# Tuning a helical minibinder against a Leptonema DUF6883 protein

Our target was a DUF6883 domain-containing protein from Leptonema: MNSPAKLPYGDRARIDDSKITDYLLSLSHPVGSGKARFFLALGYDTESLKASLLSLAIAGEVVHHEVSPYGEKYVVDGTIVSPRSKEAYIRTVWIIDRGEKWPRLVTAHPQEAK

We began with this 90-residue minibinder: NNKFKLSKKEFEDLLLDLEEVGKYVVDSKKDLKKFFKLLEIVRKESKNAKEALKQMIDLAKKVLKKTKSPIKKQVIEIMISALEMLLAAQ

Folding the sequences together gives this model.
């Protein structure tokens, strides 16, 4: 399977604000609270996390790409520098939904650096 | 009656999240195929979803015990927590 080196249209990537506020930074989300603890411990707020993840959409490396009738999924890895000046290696998942042009964020989690 | 207040898109995104975490933390190709089969049962919201979630949790706990990486341990613990919350909603 041939994967592009970079996320297609990464400079046009979208992150729904609710993905940040209601999932990735929500300590009350029944499924996402562990991720929230991780990102909050790095000092992220809504705007800084969104900025870091959008930067990763541009600069990160596609490590997996999957094409299906329902859309195209891209796994993008890279380093972010948090508001507390800590480096973290992050795996992000993006999808270009069927019938859409631009990738949107599905999720992010810590990843072991190479 | 759905106990989660997740939209269809949010549910699908959660399952994609779990799929990618499984690929990261589950080393055995056989176990990974089992993980994906169980995840598909959950995605279809079948009568077997509760049992599938229990088996996914058991697999994830097995993987956690064998994992030495602190970062991978954290990701596996996040996955187990997510699976346990989905199970509680069944």
């Amino acid at each position: 399977m041939n994967s592009p080196a970079k996320l297609p249209y990464g400079d046009r990537a979208r992150i729904d604000d609710s993905k940040i506020t209601d999932y990735l930074l929500s300590l009350s989300h029944p499924v996402g609270s562990g991720k929230a603890r991780f990102f909050l411990a790095l000092g992220y707020d809504t705007e800084s996390l969104k900025a870091s993840l959008l930067s990763l959409a541009i600069a990160g490396e596609v490590v997996h790409h999957e094409v299906s009738p329902y859309g195209e999924k891209y796994v993008v890895d890279g380093t972010i520098v948090s508001p507390r000046s800590k480096e973290a290696y992050i795996r992000t998942v993006w999808i270009i939904d069927r019938g859409e042009k631009w990738p949107r964020l599905v999720t992010a989690h810590p990843q072991e650096a190479k | 009656n759905n106990k989660f207040k997740l939209s269809k898109k949010e549910f699908e995104d959660l399952l994609l999240d779990l799929e990618e975490v499984g690929k990261y933390v589950v080393d055995s190709k056989k176990d990974l195929k089992k993980f994906f089969k169980l995840l598909e049962i959950v995605r279809k919201e079948s009568k077997n979803a509760k049992e599938a979630l229990k088996q996914m949790i058991d697999l994830a706990k097995k993987v956690l015990k064998k994992t030495k990486s602190p970062i991978k341990k954290q990701v596996i613990e996040i996955m187990i927590s997510a699976l346990e919350m989905l199970l509680a909603a069944q």

The site combined strands and helices. The binder's first helix lay across the target's strands, among the positive charges of target Lys19, Lys35, Lys73 and Arg104. Its fourth helix ran from target Pro110 toward Val31. Every effect on binding described here, like every structure, was computed rather than measured.

## 1. Binder position 13

The first mutant changed Asp13 to Ile. This first-helix aspartate had formed salt bridges with target Lys19 and Arg104 and rested against Val106. Predicted affinity was lower, so the start remained the running best. The model could not place the mutant reliably, plausibly because isoleucine offered nothing to those two positive charges.

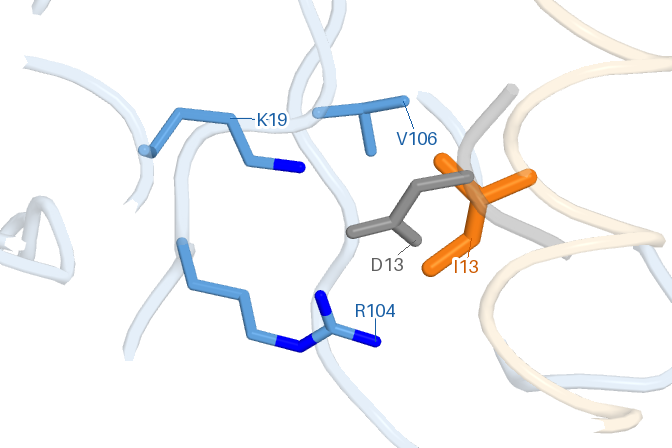
Asp13 to Ile near target Lys19, Arg104 and Val106, with the old side chain gray, the new one orange and target residues blue. In every panel, a dashed line is a polar contact in that particular model; the discussion ignores those that don't recur across predictions.

## 2. Binder positions 9, 20 and 24

Next came Lys9 to Glu, Glu20 to Asp and Tyr24 to Gln. On the target, Lys9 had touched Arg104; Glu20, Lys73, Val75 and Val93; and Tyr24, Gln111 and Glu112. Predicted affinity hardly moved, and nothing was kept. Glu9 paired with target Arg104, Asp20 switched to Arg91 and His109, and Gln24 held only Gln111. Gains and losses may have cancelled.

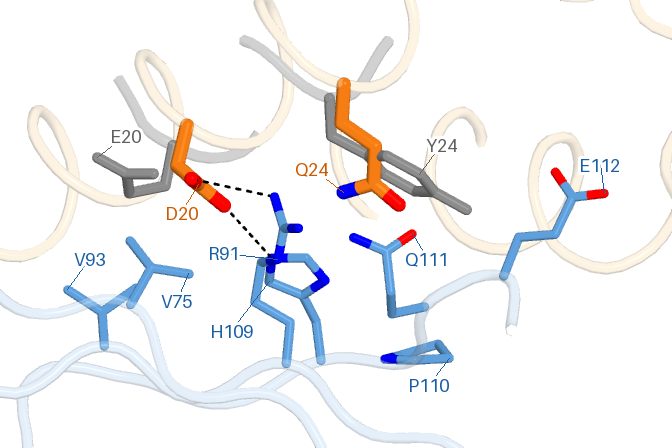
Glu20 to Asp and Tyr24 to Gln, with target Arg91, His109, Gln111 and Glu112.

## 3. Binder position 14

Leu14 to Phe altered a first-helix residue that leaned on target Val31. By the model, this mutant was far more likely to bind, and it became the running best. Phenylalanine touched the same valine, while binder Asp17 lost its hydrogen bond to target Thr107. The larger ring perhaps filled the space better, though the contacts alone did not explain the gain.

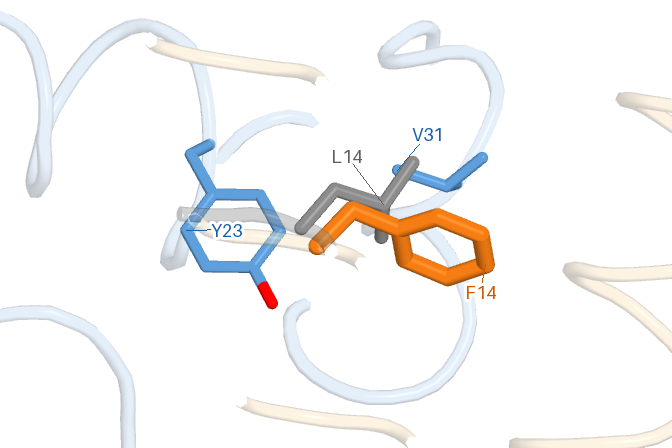
Leu14 to Phe beside target Tyr23 and Val31.

## 4. Binder positions 9, 43 and 69

This mutant combined Lys9 to Arg, Arg43 to Ala and Ser69 to Arg. Lys9 had lain against target Arg104, second-helix Arg43 had no lasting target contact, and the loop residue Ser69 had hydrogen-bonded to target Glu112. Predicted affinity was higher, and all three were carried forward. Arg9 stayed beside target Arg104, and Arg69 formed a salt bridge with Glu112. Binder Glu10 and Glu20 gained hydrogen bonds to target His29 and His64. The new charge pair may have helped, but no mutation was tested alone.

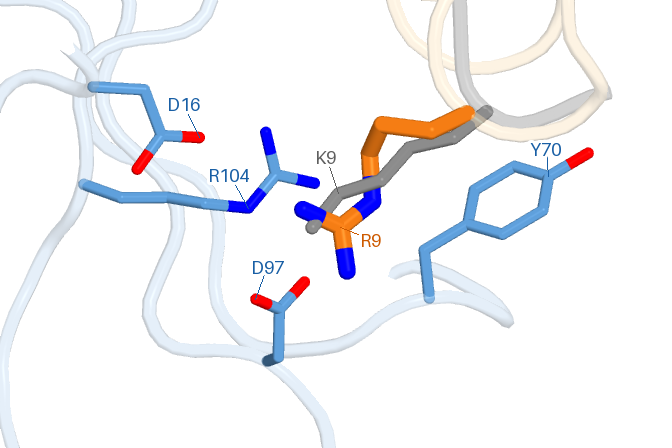
Lys9 to Arg among target Asp16, Tyr70, Asp97 and Arg104.

## 5. Binder positions 9, 14 and 69

Arg9 to Lys, Phe14 to Leu and Arg69 to Ser changed the partners of target Arg104, Val31 and Glu112, respectively. Predicted affinity was far lower, and the running best stood. Lys9 found target Asp97, but the Glu112 salt bridge gave way to a hydrogen bond. Since position 14 had mattered by itself, losing its ring probably contributed.

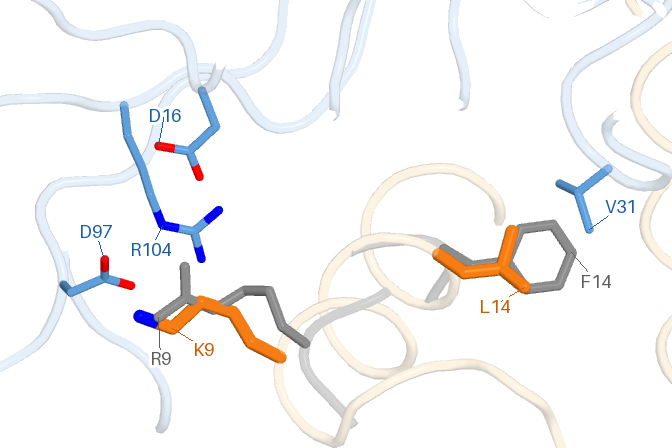
Arg9 to Lys and Phe14 to Leu, with target Val31, Asp97 and Arg104.

## 6. Binder positions 13, 19 and 23

Then came Asp13 to Glu, Glu19 to Asn and Lys23 to Leu. Asp13 had bridged target Lys19 and Arg104, while binder Glu19 and Lys23 had paired with target Lys73 and Glu66. The model rated this mutant much less likely to bind, and it was dropped. Glu13 kept its bridges, but Asn19 only grazed target Lys73 and Leu23 had no steady partner. The lost charge pairs were a likely cause.

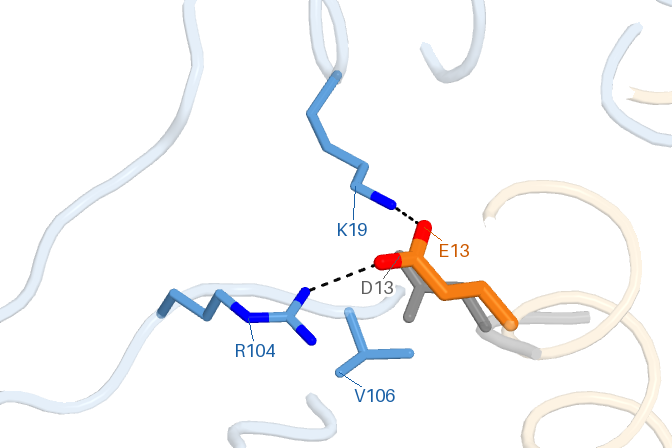
Asp13 to Glu beside target Lys19, Arg104 and Val106.

## 7. Binder position 17

Asp17 to Glu lengthened a first-helix acid that paired with target Lys35 and touched Thr107. Predicted affinity was lower, so aspartate stayed. Glutamate kept those contacts and added hydrogen bonds to target Tyr23 and Thr107, but contacts with target Pro30, His64 and Glu112 were lost elsewhere. Accommodating the longer chain may have shifted the binder.

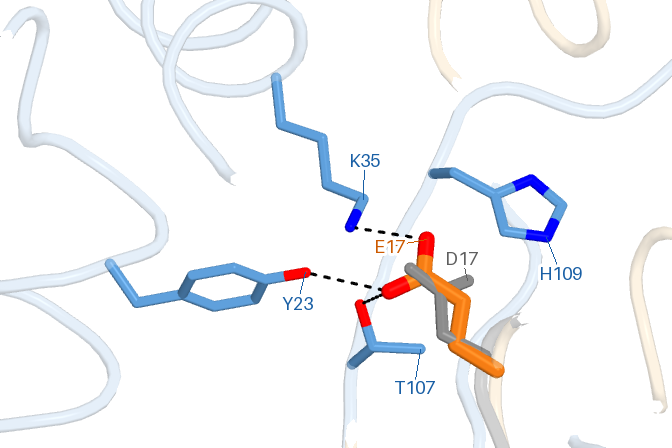
Asp17 to Glu among target Tyr23, Lys35, Thr107 and His109.

## 8. Binder position 71

In the fourth helix, Ile71 to Tyr replaced a residue nestled against target Pro110, Gln111 and Glu112. With far lower predicted affinity, the mutant was set aside. Tyrosine touched the same residues, but the first helix lost hydrogen bonds to target His29 and His64. Perhaps the ring was too bulky to fit without tilting the binder.

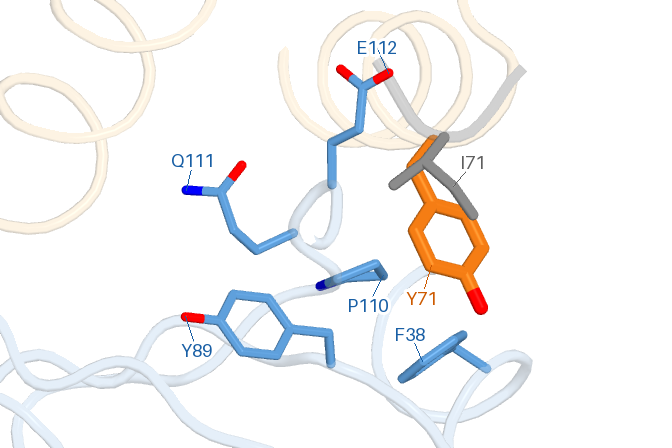
Ile71 to Tyr near target Pro110, Gln111 and Glu112.

## 9. Binder positions 20, 21 and 75

Here the mutations were Glu20 to Asn, Val21 to Leu and Val75 to Ile. Glu20 had engaged target His64, Lys73, Val75 and Val93; the binder's two valines had brushed His109 and rested on Pro110, respectively. Binding became far less likely by the model, and none was kept. Both larger hydrophobic residues gained contact, but Asn20 held only target Val93 and His109. Removing its charge may have outweighed the added packing.

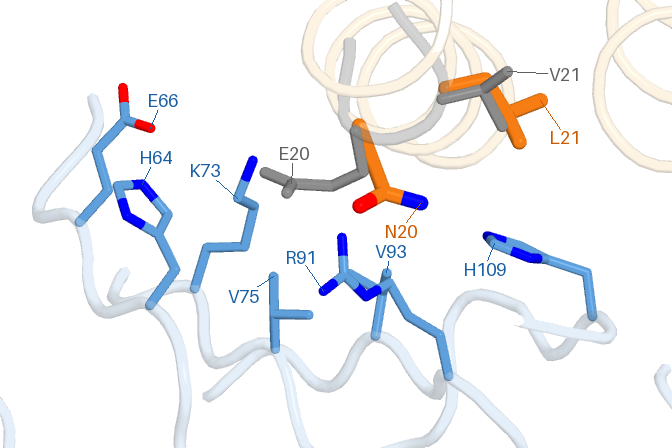
Glu20 to Asn and Val21 to Leu, with target Lys73, Val93 and His109.

## 10. Binder positions 10, 13 and 23

Glu10 to Asp, Asp13 to Gly and Lys23 to Arg came together. On the target, Glu10 had bonded to His29, Asp13 to Lys19 and Arg104, and Lys23 to Glu66. Predicted affinity fell sharply, leaving the running best unchanged. Asp10 kept its bond, but the salt bridges at positions 13 and 23 disappeared. That loss, along with glycine's tendency to loosen helices, could explain the fall.

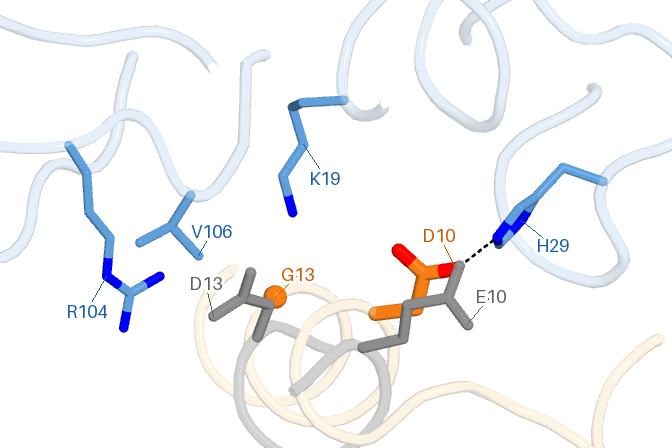
Asp13 to Gly and Glu10 to Asp, with target Lys19, His29, Arg104 and Val106.

## 11. Binder position 19

Glu19 to Lys reversed a charge that was paired with target Lys73 and lay near Glu66. The mutant was far less likely to bind, by the model, and was discarded. Lysine paired with target Glu66 but faced the like charge of Lys73, and binder Glu20 lost some contact with target His64 and Lys73. Satisfying Lys73 apparently mattered more here than satisfying Glu66.

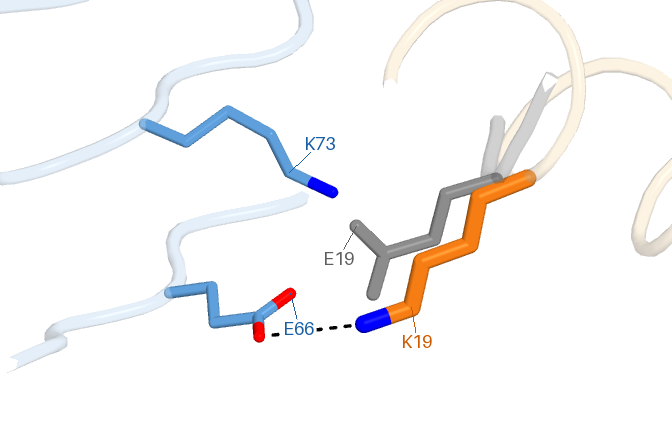
Glu19 to Lys beside target Glu66 and Lys73.

## 12. Binder positions 9, 14 and 71

Arg9 to Lys, Phe14 to Leu and Ile71 to Val changed residues touching target Arg104, Val31 and the stretch from Pro110 to Glu112. Predicted affinity was lower, and the running best held. Those contacts survived, and Val71 added a backbone hydrogen bond to target Glu112, but contacts with His29, Pro30 and His64 were lost elsewhere. The missing phenylalanine was again a reasonable suspect.

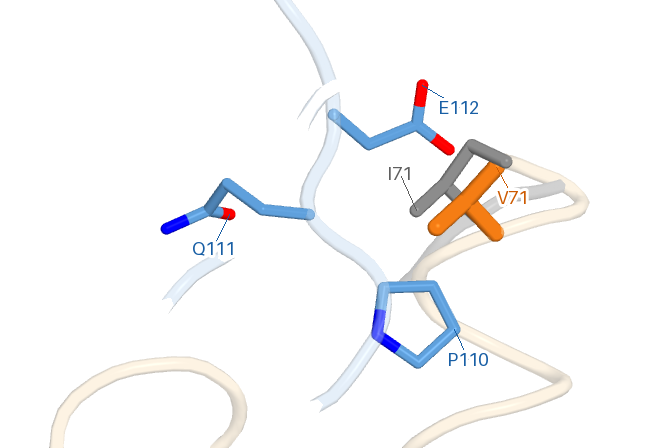
Ile71 to Val against target Pro110, Gln111 and Glu112.

## 13. Binder position 82

Ala82 to Ile enlarged a fourth-helix residue facing target Val31. The model judged binding less likely, so alanine remained. Isoleucine still met that valine, while the binder gained some contacts elsewhere and lost others, including ones with target His29 and Pro30. A branched side chain may have crowded this corner.

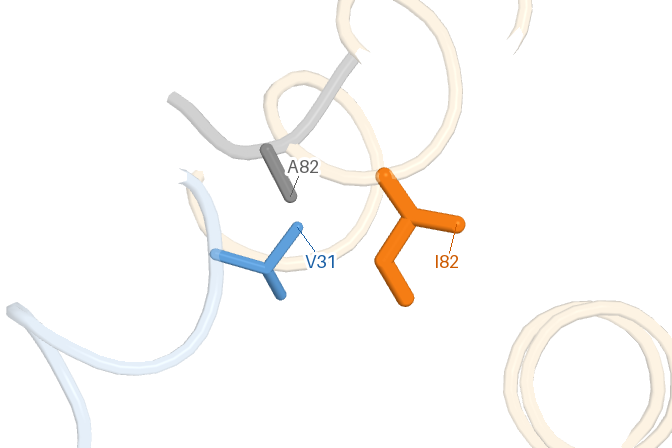
Ala82 to Ile beside target Val31.

## 14. Binder position 20

Glu20 to Arg replaced the acid that paired with target Lys73, hydrogen-bonded to His64 and lay over Val75 and Val93. Predicted affinity was much lower, and glutamate was retained. Arginine kept target His64 and Val75 but lost the salt bridge and approached Arg91. A positive charge probably suited this basic neighborhood poorly.

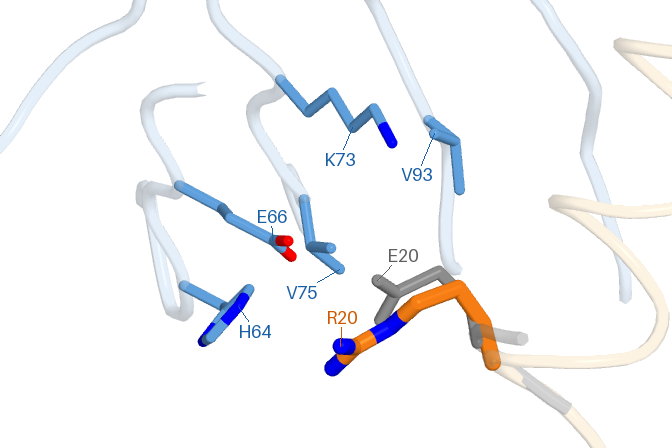
Glu20 to Arg among target His64, Glu66, Lys73, Val75 and Val93.

## 15. Binder positions 17, 21 and 74

This mutant carried Asp17 to Glu, Val21 to Asn and Gln74 to Phe. Asp17 had engaged target Lys35 and Thr107, Val21 had skimmed His109, and Gln74 had lightly touched Phe38 and Pro110. Predicted affinity was higher, and all three entered the running best. Glu17 added hydrogen bonds to target Tyr23 and Thr107, Asn21 bonded to His109, and Phe74 settled against Gly34, Lys35 and Pro110. Because Glu17 alone had been unfavorable, the gain presumably depended on Asn21, Phe74 or the combination.

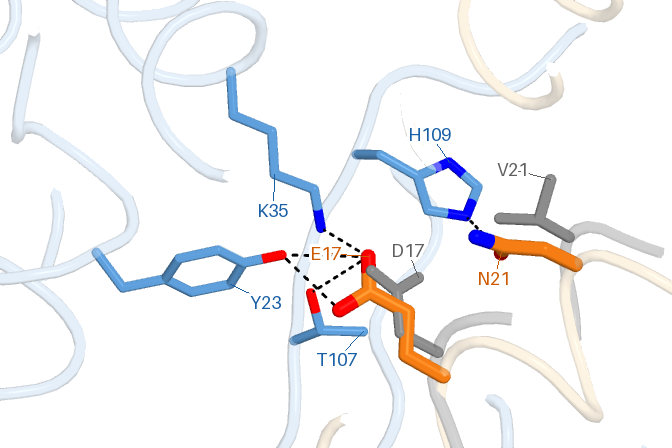
Asp17 to Glu and Val21 to Asn, with target Tyr23, Lys35, Thr107 and His109.

## 16. Binder position 20

Glu20 to Lys changed the residue lying against target Lys73, Val75 and Val93. By the model, binding was far less likely, and the mutation was not adopted. Lysine reached target His64 and paired with Glu66, but gave up Lys73. As at binder position 19, a bridge to Glu66 seemed a poor substitute.

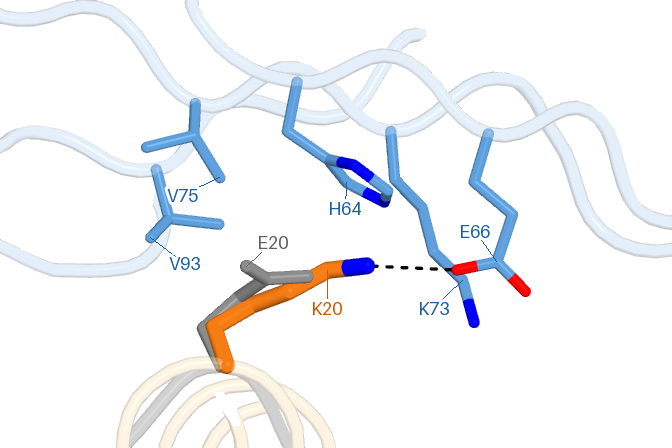
Glu20 to Lys among target His64, Glu66, Lys73, Val75 and Val93.

## 17. Binder positions 14, 15 and 74

Next were Phe14 to Pro, Leu15 to Gly and Phe74 to Trp. Phe14 had touched target Tyr23, His29 and Val31; Leu15 had just reached Tyr70; and Phe74 had covered Gly34, Lys35 and Pro110. Predicted affinity dropped steeply, and the running best stayed. No dependable bound arrangement emerged. Adjacent proline and glycine probably disrupted the first helix, and tryptophan's own effect remained unknown.

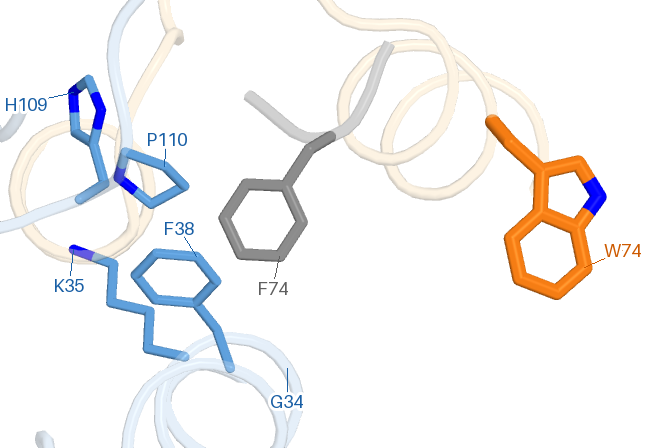
Phe74 to Trp, laid onto the earlier design's pose, near target Gly34, Lys35, Phe38 and Pro110.

## 18. Binder positions 17, 71 and 74

Glu17 to Val was joined by Ile71 to Val and Phe74 to Tyr. Glu17 had bonded to target Tyr23, Lys35 and Thr107, while the other two had gathered around target Pro110. This mutant was far less likely to bind, by the model, and was rejected. Its placement was too uncertain for contacts to be read. Valine could not make glutamate's polar bonds, a plausible cause, though the other mutations may have contributed.

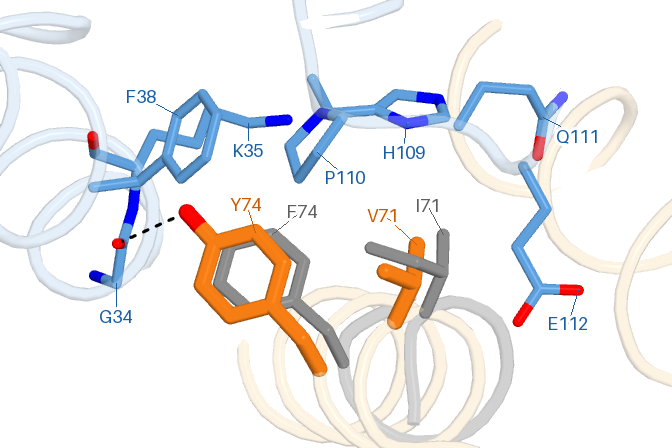
Phe74 to Tyr and Ile71 to Val, with target Gly34, Lys35, Pro110, Gln111 and Glu112.

## What this target wanted

The overall best was mutant 15, with far higher predicted affinity than the start and a confidently modelled interface. It carried Arg9, Phe14, Glu17, Asn21, Ala43, Arg69 and Phe74.

Its sequence was: NNKFKLSKREFEDFLLELEENGKYVVDSKKDLKKFFKLLEIVAKESKNAKEALKQMIDLAKKVLKKTKRPIKKFVIEIMISALEMLLAAQ

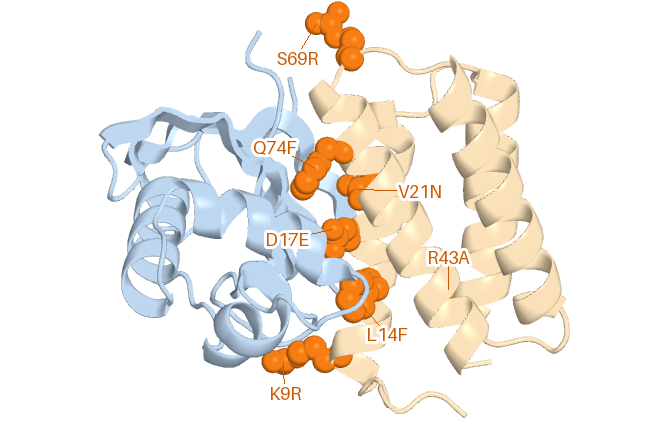
The final complex, with the target pale blue, the binder pale orange and side chains that differ from the start as orange spheres.

The predictions favored an acidic face on the binder's first helix: Asp13 for target Lys19 and Arg104, an acid at 17 for Lys35, and Glu19 and Glu20 for Lys73. Glutamate at 17 was favored only in company with Asn21, which bonded to target His109, and Phe74. Positive binder residues Lys23 and Arg69 complemented target Glu66 and Glu112.

The clearest single predicted gain was the aromatic Phe14 against target Val31. On the fourth helix, the favored design set hydrophobic Ile71 and Phe74 around target Pro110 and kept a small Ala82 beside Val31.

The predictions argued against positive charges at binder positions 19 and 20, removing the acid at 13, and extra bulk at 71 or 82. Combined mutants also cautioned, less directly, against uncharged residues at 17 or 20 and helix breakers in the first helix. A new local contact was often not enough when established ones were lost elsewhere.